# Mutating a helical minibinder against a TerB family protein

The target was a TerB family tellurite resistance protein from Oceanospirillales, possibly a single domain of it. Its site combined a hydrophobic face on the N-terminal helix with a neighbouring, partly acidic surface of helices and loops.

Target sequence: MLQKLFQWFEQEAEEPEKDTRVELAAAVLMVEVIMADHEVSADEEQVLKERISESLKLPDDEVEAMMAEARKEQEQTLDLYQYTTVINEQFSPTEKYLLLVDLWLLAYANGNVHRYEDALVRKVSDLLYMSHSDFIQAKHEARDQSAAD

Starting binder, 73 residues: SRLELLRREMERNYREFMRMLREMIEKFGKTEENRRGFRKIEELMKRLKEENSFRRFRRAYQFFRDAHRELMQ

Binder helices 2 and 3 lay against target Leu2, Leu5, Phe6, Trp8 and Phe9, while helices 1 and 3 met the target region from Gln90 to Asp102. All structures and binding effects described here were computed rather than measured.

## Step 1

N52G + F63Y ranked level with the starting design, which remained the running best. Binder Tyr63 kept phenylalanine's contacts with target Leu5 and Trp8, suggesting room for the hydroxyl. In a binder loop, Gly52 grazed target Lys57, whereas asparagine had no lasting contact.

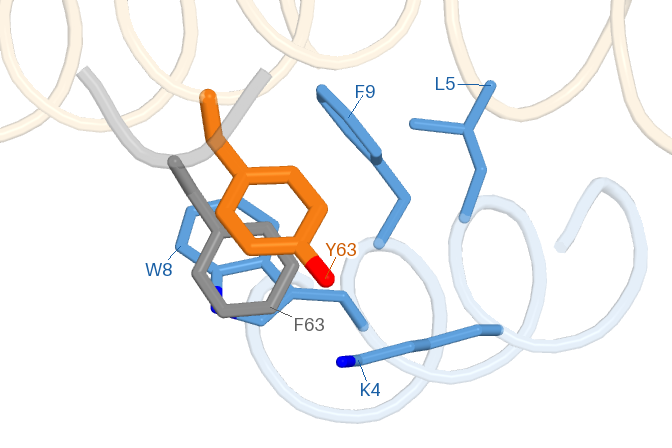
F63Y near target Leu5 and Trp8, with the old side chain gray, the new one orange and target residues blue. These views use one predicted model apiece and draw its polar contacts as dashes; a bond that most other predictions lack is treated as absent in the text.

## Step 2

F38A + I41K + L44I + F63N came out far behind in the prediction and was discarded. The original residues had covered target Leu2, Leu5, Phe6, Trp8 and Phe9, and the variant could not be placed reliably. Lysine's charge probably suited this oily surface poorly, although no mutation was tested alone.

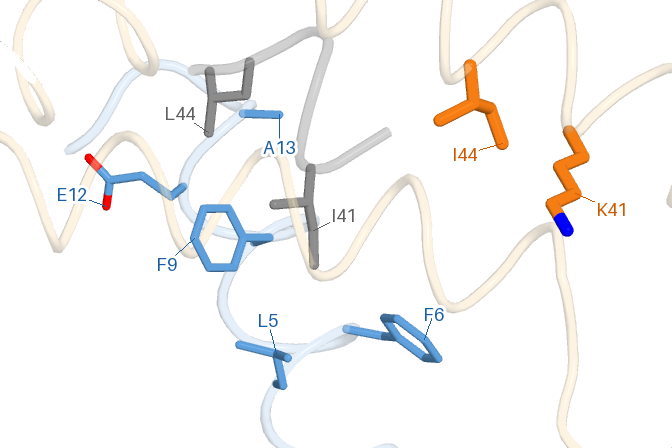
I41K + L44I overlaid on the earlier pose, near target Leu5, Phe6 and Phe9.

## Step 3

R58E + A67T left predicted binding about the same and was not kept. Binder Arg58 had touched target Gln90, Phe91 and Ser92 and formed a salt bridge with Glu95. Glutamate kept none of these contacts, suggesting that the arginine was dispensable. Binder Thr67, like alanine, rested against target Leu5.

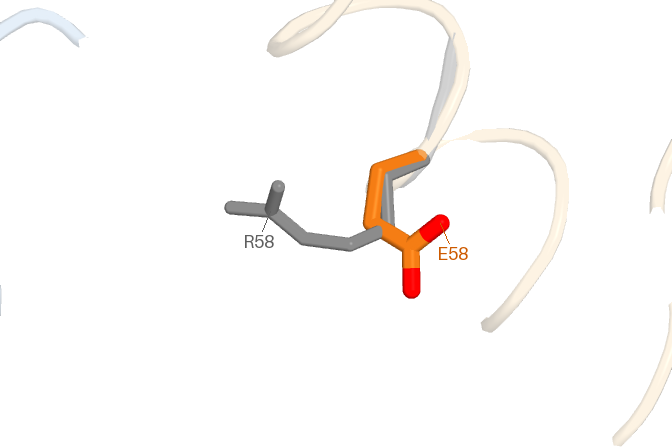
R58E, with the old binder overlaid on the new pose.

## Step 4

K40S + R47K + R58L + L71F ranked far lower and was dropped. No dependable binding arrangement emerged. Binder Lys40 and Arg47 had only brushed the target, whereas Arg58 had engaged the target's Phe91 region and Leu71 its Met1 and Leu2. A bulkier ring at position 71 may have fitted poorly, but the cause was unresolved.

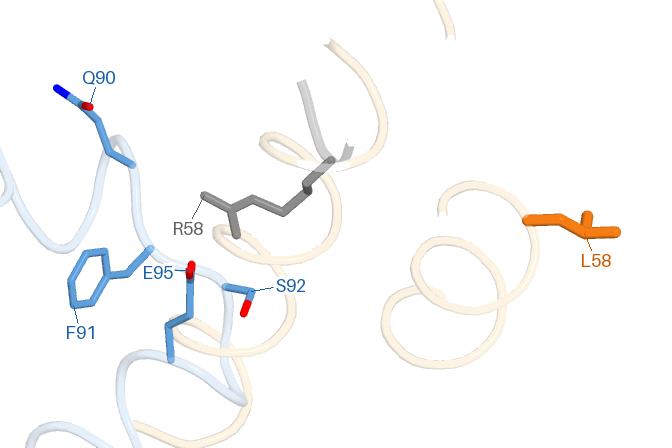
R58L overlaid on the earlier pose, near target Gln90, Phe91, Ser92 and Glu95.

## Step 5

With I41A + R55E + R56D, predicted binding was weaker, so the running best stood. Binder Arg55 had paired with target Glu23 and Glu95, and binder Arg56 with target Glu12. The variant's placement was uncertain, but the new acids plausibly repelled these glutamates, while alanine offered less than isoleucine to target Leu5, Phe6 and Phe9.

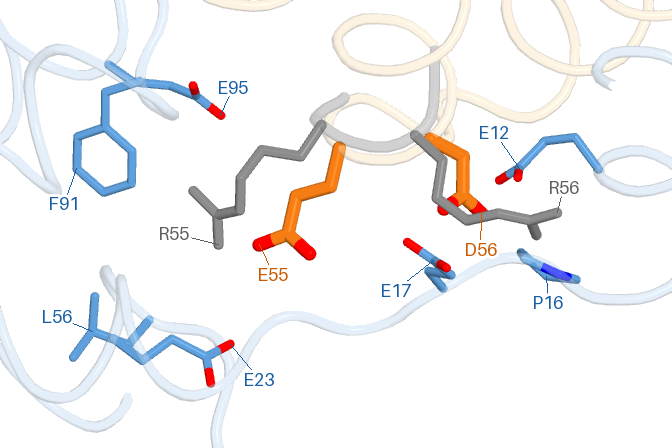
R55E + R56D near target Glu12, Glu23 and Glu95.

## Step 6

F28Y + R56S made little difference to the ranking and was not adopted. Binder Tyr28 preserved the contact with target Leu2. Serine gave up arginine's salt bridge and backbone hydrogen bond to target Glu12, a loss that was either minor or offset by new contacts between binder helix 1 and target Thr94.

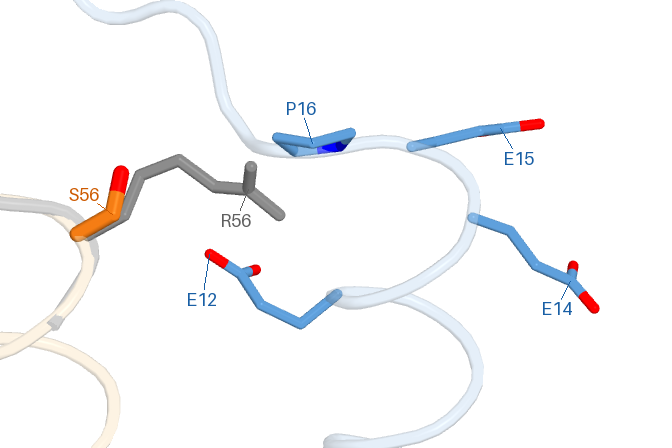
R56S near target Glu12 and Pro16.

## Step 7

N34S + F64Y came out ahead in the prediction and became the running best. Binder Ser34 still met target Phe6, and binder Tyr64 still met target Leu5 and Phe9, so local contacts did not explain the gain. Elsewhere, target Thr94 acquired packing from binder Leu6 and hydrogen bonds from binder Glu9, though similar contacts had brought no net gain in step 6.

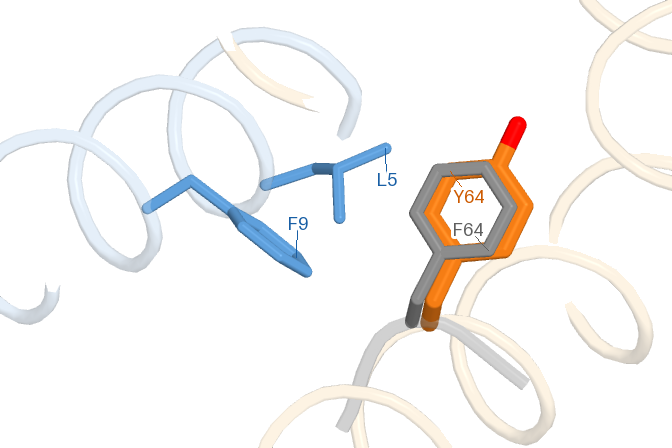
F64Y near target Leu5 and Phe9.

## Step 8

R58Y + F63Y + Y64F made predicted binding far stronger and was carried forward. In the preceding running best, binder Arg58 touched only target Ser92, whereas tyrosine spanned Phe91, Ser92 and Pro93. Binder Arg55 also reached target Phe91, while binder Arg59 lost its salt bridge to target Glu12. Positions 63 and 64 kept their partners. A flat ring against phenylalanine and proline was a plausible source of the gain, though it was not isolated.

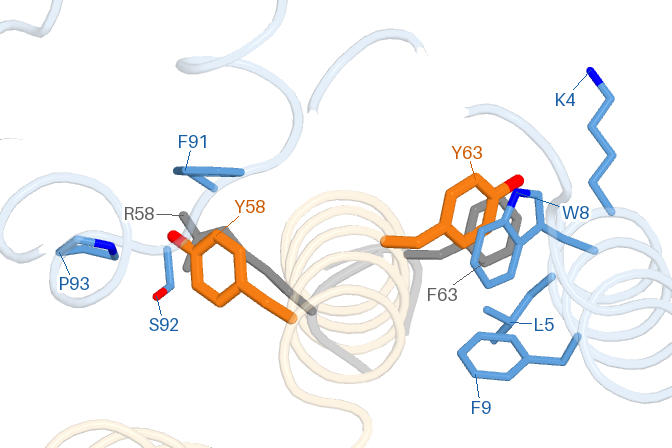
R58Y + F63Y near target Leu5, Trp8, Phe91, Ser92 and Pro93.

## Step 9

L3E + S34N + F38E + R59K ranked higher and became the running best. Binder Lys59 lay against target Trp8, which arginine had only skimmed, and formed a salt bridge with target Glu12. Binder Asn34 and Glu38 retained contact with target Phe6, although Glu38 no longer reached target Leu2. Position 3 stayed outside the interface. Lysine's long chain and charged tip seemed well matched to its neighbours, but no single mutation could be credited.

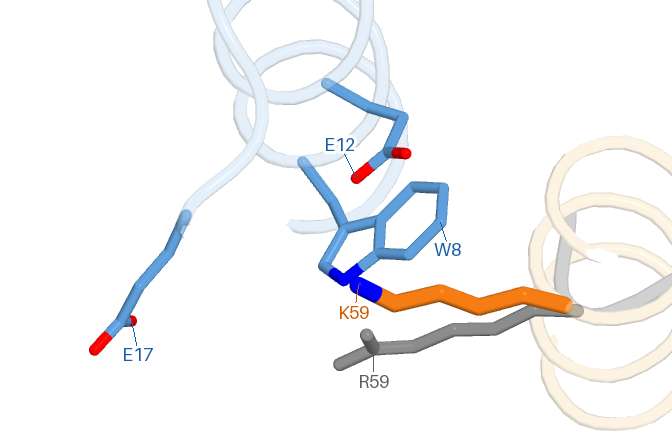
R59K near target Trp8, Glu12 and Glu17.

## Step 10

Predicted binding was far weaker with R56V + K59D + A60L, which was discarded. Binder positions 56 and 59 lost their salt bridges to target Glu12, which aspartate may have repelled. Binder Leu60 still touched target Trp8 and Phe9, but its bulk possibly shifted that helix, since binder helix 2 lost contacts with target Leu5 and Phe6.

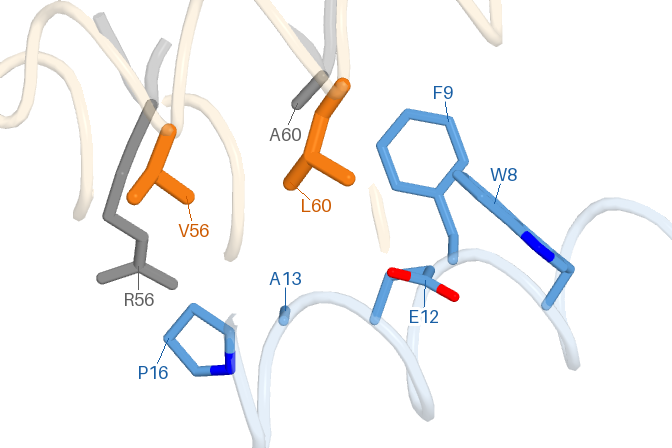
A60L + R56V near target Trp8, Phe9, Glu12 and Pro16.

## Step 11

E9M + K59E fell far behind in the prediction and was not kept. The complex could not be modelled with confidence. Methionine could not reproduce binder Glu9's hydrogen bonds to target Ser92 and Thr94, and binder Glu59 put negative charge where lysine had paired with target Glu12. Either change could have contributed.

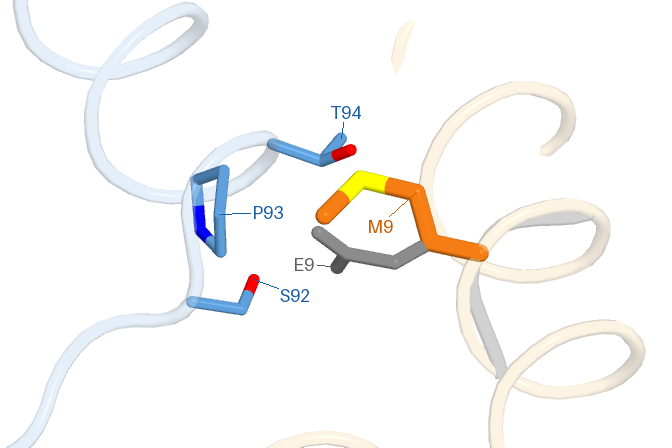
E9M overlaid on the earlier pose, near target Ser92, Pro93 and Thr94.

## Step 12

K49Y + K59R + Q62I roughly tied with the running best and did not replace it. Binder Arg59 lost lysine's salt bridge to target Glu12 and only grazed Trp8, suggesting that these contacts alone did not explain step 9. Binder Ile62 lost a marginal contact with target Glu89, and position 49 remained unengaged.

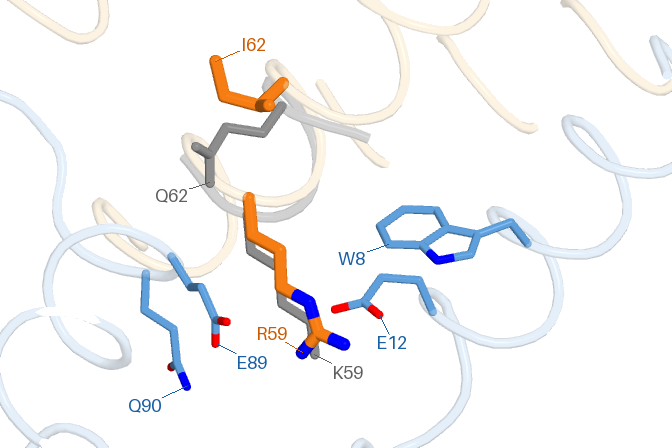
K59R + Q62I near target Trp8, Glu12, Glu89 and Gln90.

## Step 13

The ranking held steady with R22E + E38F + Y63R + D66E, which was set aside. Binder Phe38 regained target Leu2 without evident benefit. Binder Arg63 kept tyrosine's contacts with target Leu5 and Trp8, perhaps through its long hydrocarbon stem. Positions 22 and 66 had no persistent target partner before or after.

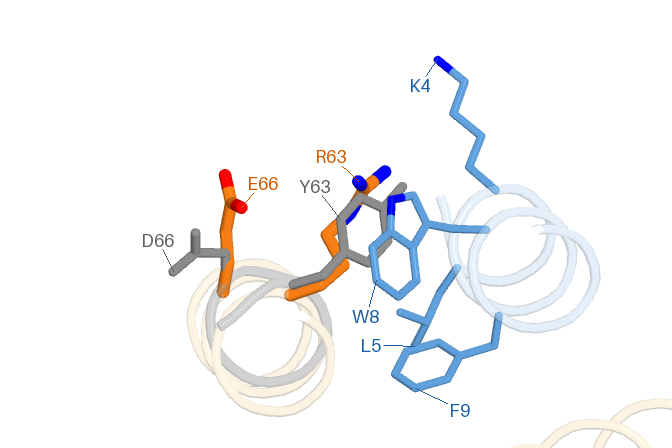
Y63R + D66E near target Lys4, Leu5 and Trp8.

## Step 14

L5M + E9Y + F28R + A60L ranked far lower and was dropped. It yielded no reliable pose. Likely liabilities were the loss of binder Glu9's hydrogen bonds, a charge beside target Leu2, and crowding where binder Ala60 had met target Trp8 and Phe9. The binder's own Leu5 had made only glancing contacts.

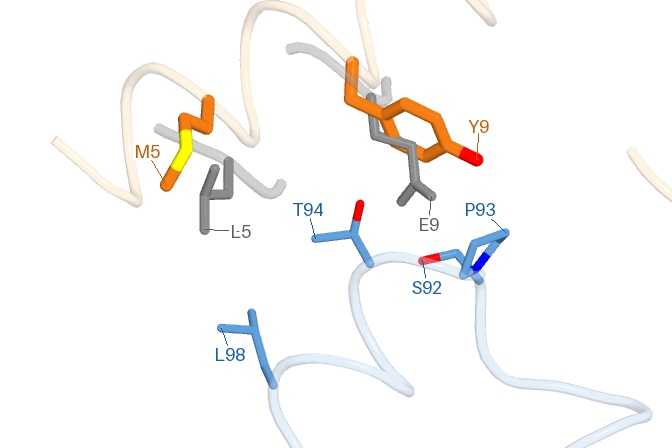
E9Y + L5M overlaid on the earlier pose, near target Ser92, Thr94 and Leu98.

## Step 15

L6M + E9K + R55D gave much weaker predicted binding, leaving the running best in place. The mutated positions all disengaged: 6 from target Thr94 and Leu98, 9 from target Ser92 and Thr94, and 55 from target Val22, Glu23, Phe91 and Glu95. Binder Arg2 and Tyr58 also lost contacts, suggesting that this whole side loosened, perhaps because of the charge reversals.

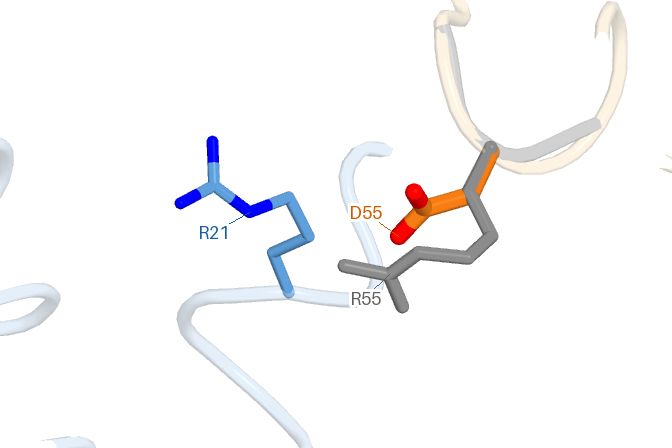
R55D near target Arg21, with the old binder overlaid on the new pose.

## Step 16

L6G + F64G came out far behind in the prediction and was discarded. Binder Leu6 had covered target Thr94 and Leu98, and binder Phe64 had covered target Leu5 and Phe9. The glycines only brushed target Thr94 and Phe9. Removing these side chains probably left gaps and may also have destabilised the binder's helices.

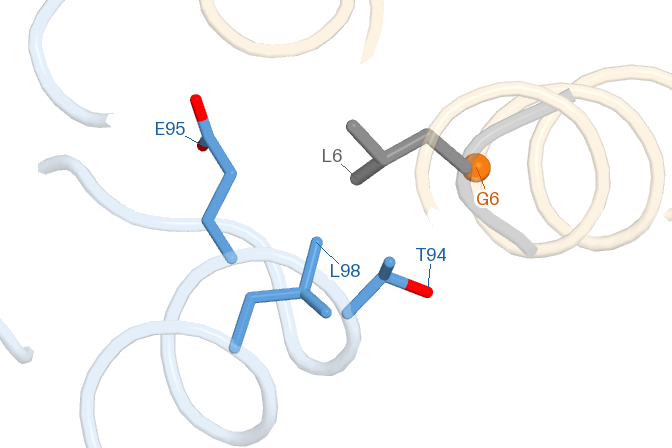
L6G near target Thr94, Glu95 and Leu98.

## The resulting design and the target's preferences

The overall best design came from step 9 and ranked far higher than the start, with a confidently predicted interface. It carried L3E + F38E + R58Y + R59K + F63Y, both step 7 mutations having been reversed.

Final sequence: SREELLRREMERNYREFMRMLREMIEKFGKTEENRRGERKIEELMKRLKEENSFRRFYKAYQYFRDAHRELMQ

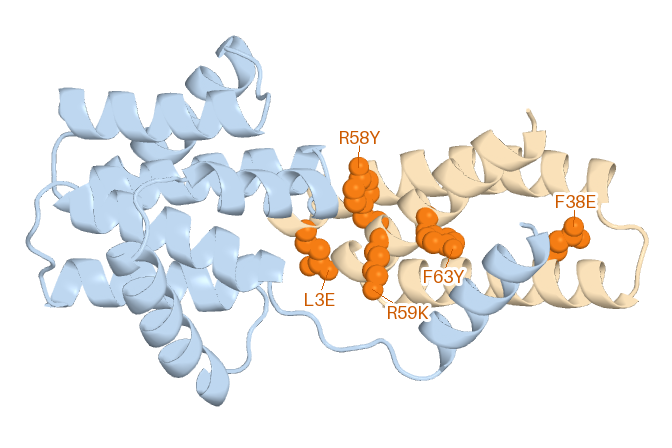
The final complex, with the target pale blue, the binder pale orange and side chains that differ from the start as orange spheres.

Because mutations came in groups, preferences at single positions remained inferences. Against the target's N-terminal helix, the predictions favored a hydrophobic binder surface built from Ile41, Leu44, Leu71, a small Ala60 and an aromatic residue at 64. Around target Phe91 to Leu98, they favored binder Leu6 and Tyr58 for packing, Glu9 for hydrogen bonding, and Arg55 for pairing with target Glu23 and Glu95. Lysine or arginine suited binder position 59, near target Trp8 and Glu12, while positions 34, 38, 56 and 63 tolerated some variety.

The predictions favored avoiding acids at binder positions 55 and 59, replacement of Glu9, extra bulk at 60, lysine or alanine at 41, and glycine at 6 and 64.